# Fitting a helical minibinder to a methyltransferase surface

This site asks a binder to cover nonpolar side chains while accommodating the charged groups and exposed loop backbone around them. Burying hydrocarbon is generally favorable, but taking water from a polar group costs energy unless a partner replaces it. The target is an O-methyltransferase/aklanonic acid methyltransferase from Nocardiopsaceae.

Target sequence: MTPPRAGYEASYSRSADGWDPHIAHFTTFGARLVELADPRPGERVLDVGAGRGACLFPAAGRVGPQGRVDGVDLAERMVECLAADIAERGVRNATARRMDAQALTVPDASYDVVTCAFTLFILPDPAAAAAGFLRALRPGGRCAVSVPDGPLRPAGLWDVERLYHSYARRLLDGSAPVLMPDFDLDPAALLADAGFTRVEAAEEVREFVFPSVDAWWEWTWTVNVRAFYERLPPPLLEEMRREAFAMLAPLVPDEGLPAVAGARFATAVRPPAPGSPRRM

Starting binder, 72 residues: MTKKEINKRVKEYVKILDRLNEGKRDEKTLKIMKKKYDELEKLVEENKDKMNYEVLVFLYLYLGYIKQEMNK

Predicted starting complex, target first:
């Protein structure tokens, strides 16, 4: 039988070694998500979709030596790179292991905080993931999640979208499709539907500067469009790259190539168990 | 039609087409697939300027894939 559409785990494993170069995009939004989650000294954090540690590392700093952060990711190479980074940095209160966000195998009620940055929008069943976040938290524990508000875009008038559309329309090779990103996913609604309370939402925009068009191109290989690049025959990919460079290079100020990215954040609380005394 | 409404309808079409493509490959199923494919292609062409470019990239790849599957 034809397999279901592929997820992004294999593509992200291939991206792990060169992850997020030049602009600290995931690091910036990850640090912000951890600020919103506000993990406290001594707390236990589960970081779902940990990648290279954009949430895990700032959370490990906040919880201190009496707390811990357990990072999970389905992409094998992400886990390997994160574990190596943890060891290299001498971080003693964090771990990395492979786990499916949609089928968490952590003990019930074992975490004070769950973080999940830029993961839910590419999952086949984000509701299953959110249910797992609820189960993993102690009553009164906190969840903080983020999704991108669209892809990162070069700022200005150039329309990268038309270029990518034109090459995608030319490719009819029959390759199994990749799951489409759900940029309309509402993280606050998702958490509320899963049974979280005190749900709060925020939207934020950040500006970044790539030092060059090359730096922008290298960065794009770390995100969802890598799966598209890998489906283009090499001559077409090179043609598209040259066309993108020809379009962008004349527009780049001396300060570099500006770009804009947005994120939607949600925080929420696991309610107390039915019939349990209310905790103060 | 808003961007959110377009994306919701796209997701519904994709679910239907995936289910049909996983099912029995008989003449009746292929006819329904063709109808749904044509409806999705029209929705995309009429609304592409309102859609997110990453979604469009993968949606065009999906359309090409389903078209080849219907022709097997």
């Amino acid at each position: 039988m034809t397999p279901p559409r592929a997820g992004y785990e294999a593509s992200y494993s291939r991206s792990a070694d060169g992850w997020d170069p030049h602009i600290a995009h995931f690091t910036t939004f990850g640090a912000r998500l951890v600020e919103l989650a506000d993990p406290r000294p001594g707390e236990r954090v589960l970081d779902v979709g940990a990648g290279r540690g954009a949430c895990l590392f700032p959370a490990a700093g906040r919880v201190g030596p009496q707390g811990r952060v357990d990072g999970v990711d389905l992409a094998e190479r992400m886990v390997e790179c994160l574990a190596a980074d943890i060891a290299e940095r001498g971080v003693r209160n964090a771990t990395a292991r492979r786990m499916d966000a949609q089928a968490l195998t952590v003990p019930d009620a074992s975490y004070d905080v769950v973080t999940c940055a830029f993961t839910l929008f590419i999952l086949p069943d984000p509701a299953a993931a959110a249910a797992g976040f609820l189960r993993a938290l102690r009553p009164g524990g906190r969840c903080a999640v983020s999704v991108p508000d669209g892809p990162l875009r070069p700022a200005g008038l150039w329309d990268v979208e038309r270029l990518y559309h034109s090459y995608a329309r030319r490719l009819l090779d029959g390759s199994a499709p990749v799951l489409m990103p759900d940029f309309d996913l509402d993280p606050a609604a998702l958490l509320a539907d899963a049974g979280f309370t005190r749900v709060e939402a925020a939207e934020e925009v950040r500006e970044f500067v790539f030092p060059s068009v090359d730096a922008w191109w290298e960065w794009t290989w770390t995100v969802n469009v890598r799966a598209f690049y890998e489906r283009l025959p090499p001559p077409l990919l090179e043609e598209m790259r040259r066309e993108a460079f020809a379009m962008l290079a004349p527009l780049v100020p001396d300060e570099g190539l500006p770009a804009v990215a947005g994120a939607r954040f949600a925080t929420a609380v696991r309610p107390p168990a039915p019939g349990s005394p209310r905790r103060m | 039609m808003t961007k959110k409404e377009i994306n919701k309808r796209v997701k519904e079409y994709v679910k239907i087409l995936d289910r049909l493509n996983e099912g029995k490959r008989d003449e009746k199923t292929l006819k329904i697939m063709k109808k749904k494919y044509d409806e999705l292609e029209k929705l995309v062409e009429e609304n592409k300027d309102k859609m997110n470019y990453e979604v469009l990239v993968f949606l065009y790849l999906y359309l090409g894939y389903i078209k080849q599957e219907m022709n097997k």

All structures and rankings here come from computation, not from measured binding. Each candidate is made from and compared with the template, meaning the best design so far. Mutations are always in the binder.

## 1. N52→D

This mutation is expected to enhance affinity. Position 52, in the loop before helix 3, lies against target P151 and F183 with either side chain, while binder Y62 loses contact with target R5. Aspartate keeps asparagine's shape and adds a negative charge that may suit nearby target R153, though no salt bridge appears. The candidate becomes the template.

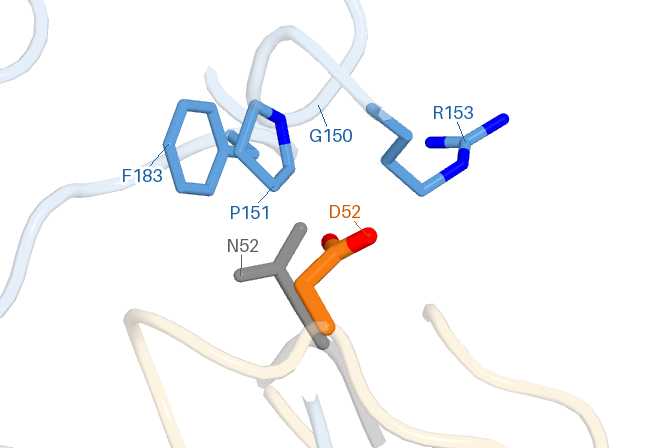
N52→D beside target G150, P151, R153 and F183, with the old side chain gray, the new one orange and target residues blue. The close-ups each come from a single predicted structure, whose polar contacts are dashed; only those that persist from model to model count as bonds in the text.

## 2. Y53→R

The candidate scores far below the template. Y53, early in helix 3, nestles among target P151, E161, Y164, H165 and V225. With arginine, the binder cannot be placed reliably. A flexible cation is probably a poor substitute for a broad ring here, even with an acid nearby.

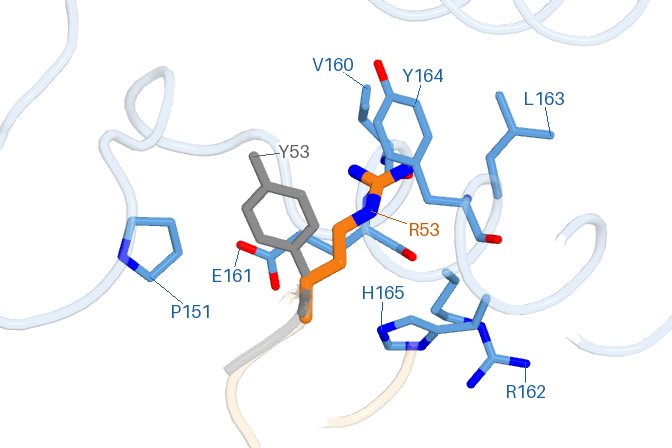
Y53→R overlaid on the template's pose, with target P151 and V160 through H165.

## 3. N7→K

Lysine here is predicted to diminish binding sharply. N7 on helix 1 hydrogen-bonds to target D184, and the mutant has no dependable bound arrangement. Lysine near aspartate looks attractive on paper, but the short amide may offer a geometry that the longer chain cannot reproduce.

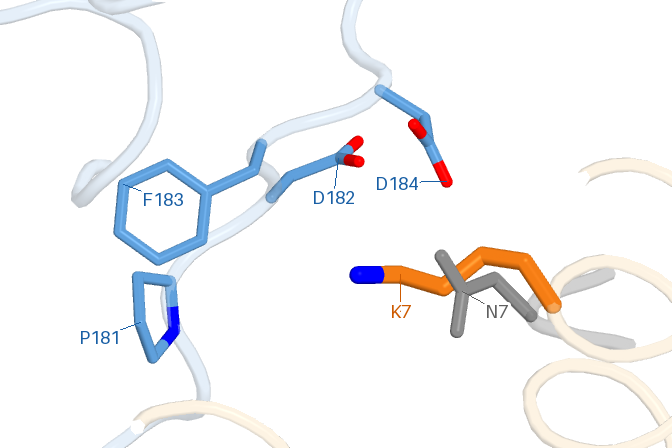
N7→K near target P181, D182, F183 and D184.

## 4. L56→S + Y62→W

The pair is expected to reduce affinity. Both helix 3 positions keep their partners: S56 touches target H165 and adds a hydrogen bond to it, and W62 rests on target P177 as tyrosine does. The new bond may not repay the loss of leucine's nonpolar surface, but either mutation could be responsible.

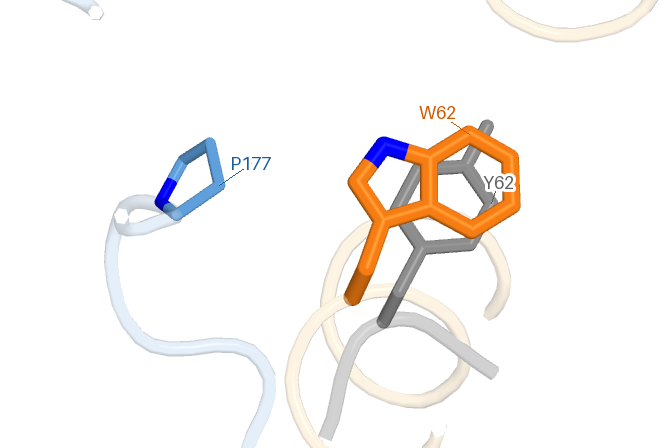
Y62→W next to target P177.

## 5. F58→L + Y60→F

This candidate scores below the template. On helix 3, F58 reaches target V178, M180, P181, N224, A227 and F228, whereas leucine retains only V178 and M180. F60 preserves tyrosine's contacts with target H165, A168 and R169, and binder Y53 picks up target L157. An underfilled pocket at 58 seems the likelier cause, although neither mutation is tested alone.

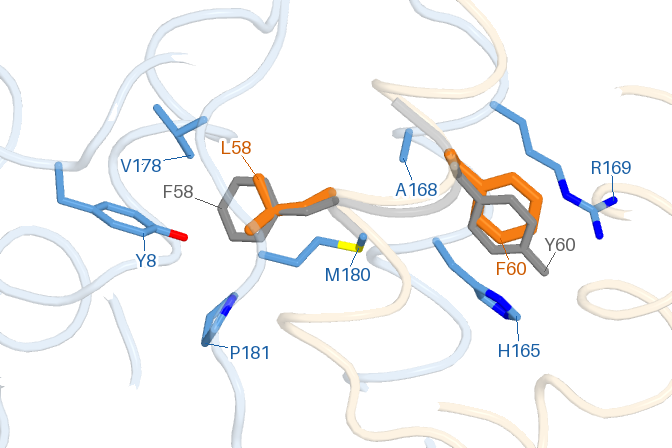
F58→L + Y60→F among target Y8, H165, A168, R169, V178, M180 and P181.

## 6. V57→F + Q68→N

Together these are predicted to diminish binding greatly. In the template's helix 3, V57 sits against target Y164 and F228, and Q68 hydrogen-bonds to the backbone of target G174. No trustworthy complex emerges for the candidate. Phenylalanine may crowd the target's rings, and asparagine may be too short to reach the backbone.

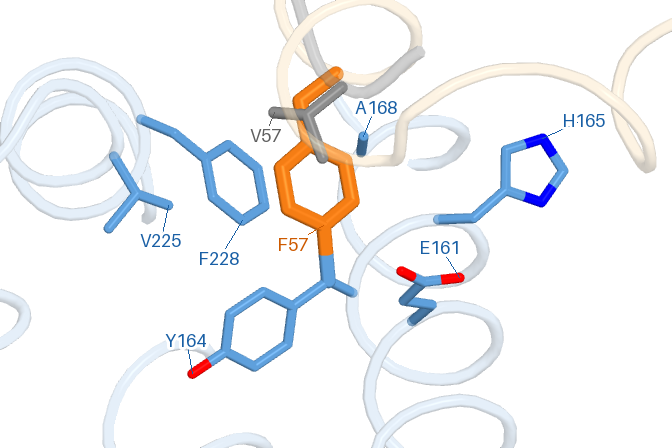
V57→F with target E161, Y164, H165, A168, V225 and F228.

## 7. L59→T + L61→I

The combination scores far above the template. On helix 3, T59 only grazes target M180, which leucine contacts more fully, and position 61 trades target L171 for F228 and R231. Elsewhere, binder E45 gains a hydrogen bond to target H165, Y53 gains one to the backbone of target L152, and E54 settles against target N224. Binder K48 is no longer close to the like charge of target R169, while Y65 loses target A176.

Both new side chains branch near the backbone, and the scattered changes suggest that they let the binder seat differently. The credit belongs to the pair, and both carry forward.

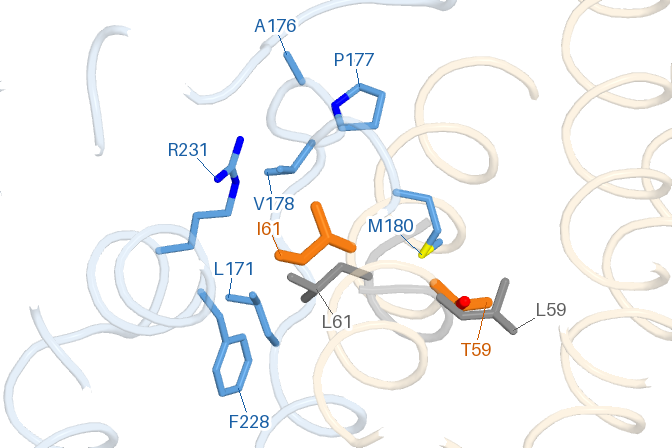
L59→T + L61→I with target L171, A176, P177, V178, M180, F228 and R231.

## 8. D18→N + V57→K

These mutations are expected to reduce affinity severely. D18 on helix 1 has no consistent partner in this template, while V57 is tucked against target Y164, A168 and F228. The candidate's placement is uncertain. Burying a lysine charge in that nonpolar patch is the more plausible problem, though D18→N may contribute.

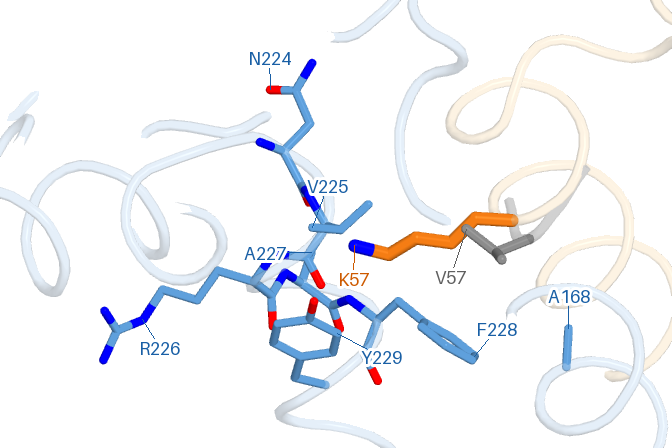
V57→K overlaid on the template's pose, with target A168 and N224 through Y229.

## 9. T59→F

Phenylalanine scores far below the threonine template. Despite its size, it still only brushes target M180. Binder Y60 gains a hydrogen bond to target R169, but the bonds from E45 to target H165 and from Y53 to target L152 disappear, as does Y53's contact with target V160. Since those bonds are also absent from the earlier L59 template, bulk here may disturb the binder's seating.

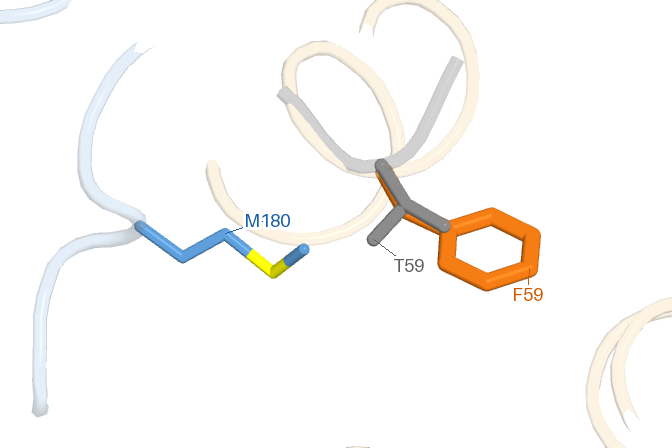
T59→F beside target M180.

## 10. V10→W

This mutation is predicted to diminish binding. Tryptophan on helix 1 turns a marginal contact with target M180 into a full one. Binder V14 also reaches M180, F58 reaches target F183, and D52 forms a salt bridge with target R153. In exchange, binder K4 loses target D184, D52 loses target F183, and E45 loses its bond to target H165. The local gains apparently fail to offset disruption elsewhere.

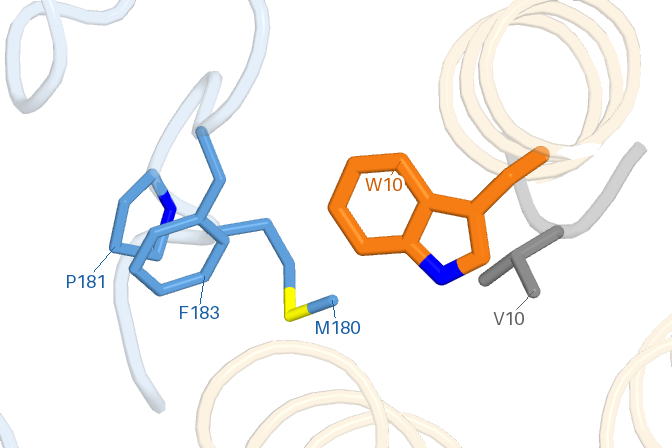
V10→W near target M180, P181 and F183.

## 11. F58→Y

The added hydroxyl is expected to reduce affinity markedly. Tyrosine hydrogen-bonds to the backbone of target N224 and F228 but gives up phenylalanine's packing against Y8 and N224. Binder E45 and Y53 lose their hydrogen bonds, Y53 leaves target V160, and K48 again approaches target R169. Making room for the hydroxyl probably shifts the binder at a cost exceeding the new bonds' worth.

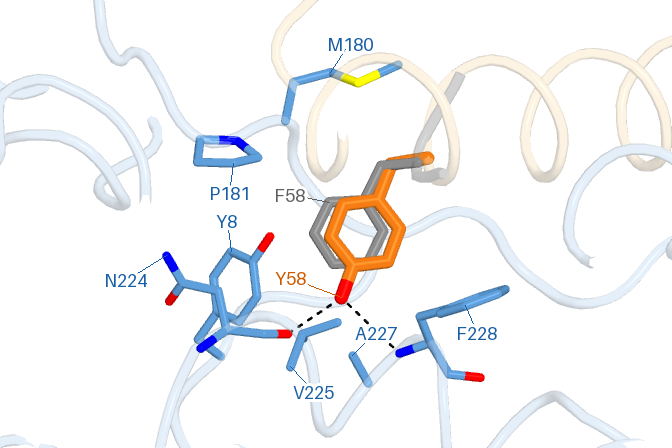
F58→Y among target Y8, M180, P181, N224, V225, A227 and F228.

## 12. E45→I + M51→R

This pair scores far below the template. E45 on helix 2 offers a hydrogen bond to target H165 and a salt bridge to target R169, while loop residue M51 only skims target E161. The candidate has no convincing docked position. Isoleucine can make neither polar interaction, which may explain the result, but arginine's share is unknown.

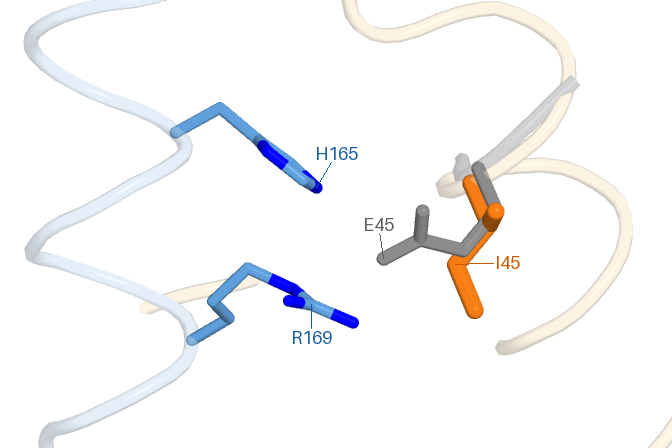
E45→I overlaid on the template's pose, with target H165 and R169.

## 13. V10→L + E54→K

The two mutations are predicted to diminish binding steeply. V10 hardly reaches target M180, but E54 on helix 3 fits among target P151, F183, N224 and V225 and hydrogen-bonds to N224. The mutant complex cannot be modelled with confidence. Reversing the charge and removing a hydrogen-bond acceptor at 54 is the main suspect, although it is not isolated.

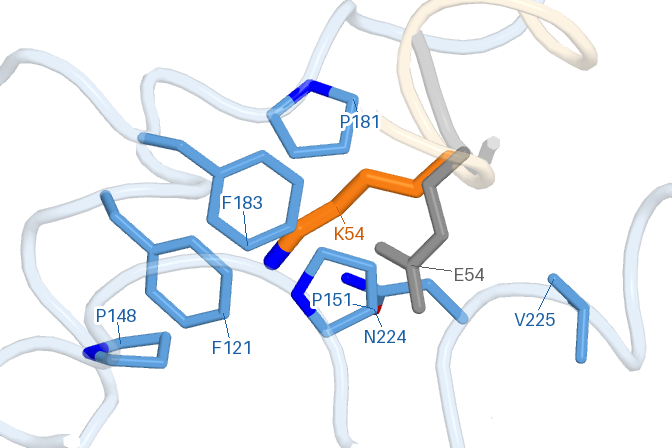
E54→K overlaid on the template's pose, with target F121, P148, P151, P181, F183, N224 and V225.

## 14. K48→F + L56→V

This combination is predicted to boost binding. On helix 2, K48 contacts only target H165, whereas phenylalanine spreads across E161, R162 and H165. V56 keeps leucine's contact with target H165, and binder Y53 lets go of target E161. The ring plausibly covers more of the target helix while removing a positive charge near its arginines, though valine may help too. Both mutations are kept.

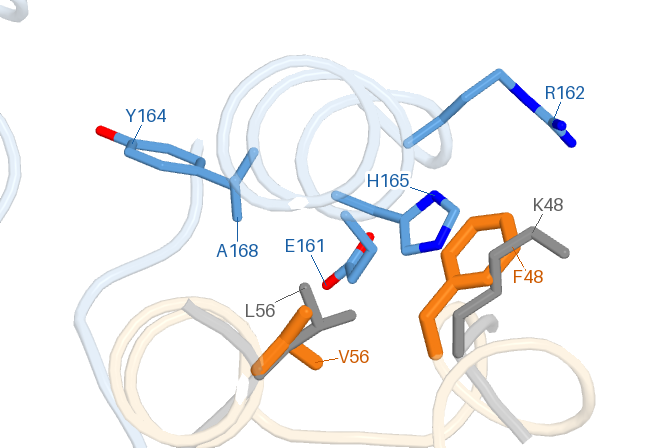
K48→F + L56→V with target E161, R162, Y164, H165 and A168.

## What this target wants from a binder

Candidate 14 is the best overall and scores far above the start, carrying K48→F + N52→D + L56→V + L59→T + L61→I.

Final sequence: MTKKEINKRVKEYVKILDRLNEGKRDEKTLKIMKKKYDELEKLVEENFDKMDYEVVVFTYIYLGYIKQEMNK

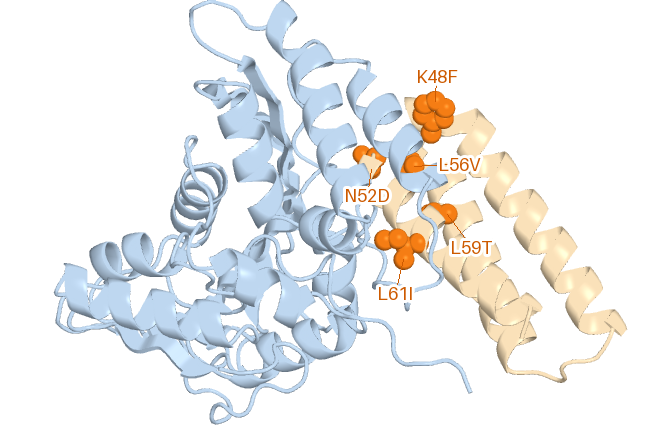
The final complex, with the target pale blue, the binder pale orange and side chains that differ from the start as orange spheres.

The predictions favor an interface centered on binder helix 3: tyrosine at 53 for packing and a backbone hydrogen bond, glutamate at 54 facing target N224, compact valine at 57, and phenylalanine at 58 in the pocket around target M180 and A227. T59 with I61, and F48 with V56, are favored as pairs. Binder Y60 covers target H165 and A168, while Y62 and Y65 rest on target P177.

Around that core, the predictions favor binder N7 facing target D184, E45 facing target H165 and R169, and aspartate at 52. They disfavor positive charge at 7 and 53, large rings at 10 and 59, and a hydroxyl on the ring at 58. Paired mutations also cast doubt on lysine at 54, bulk or charge at 57, a smaller residue at 58 and a nonpolar one at 45. An extra hydrogen bond or contact is not expected to help if the rest of the interface must give way to make it.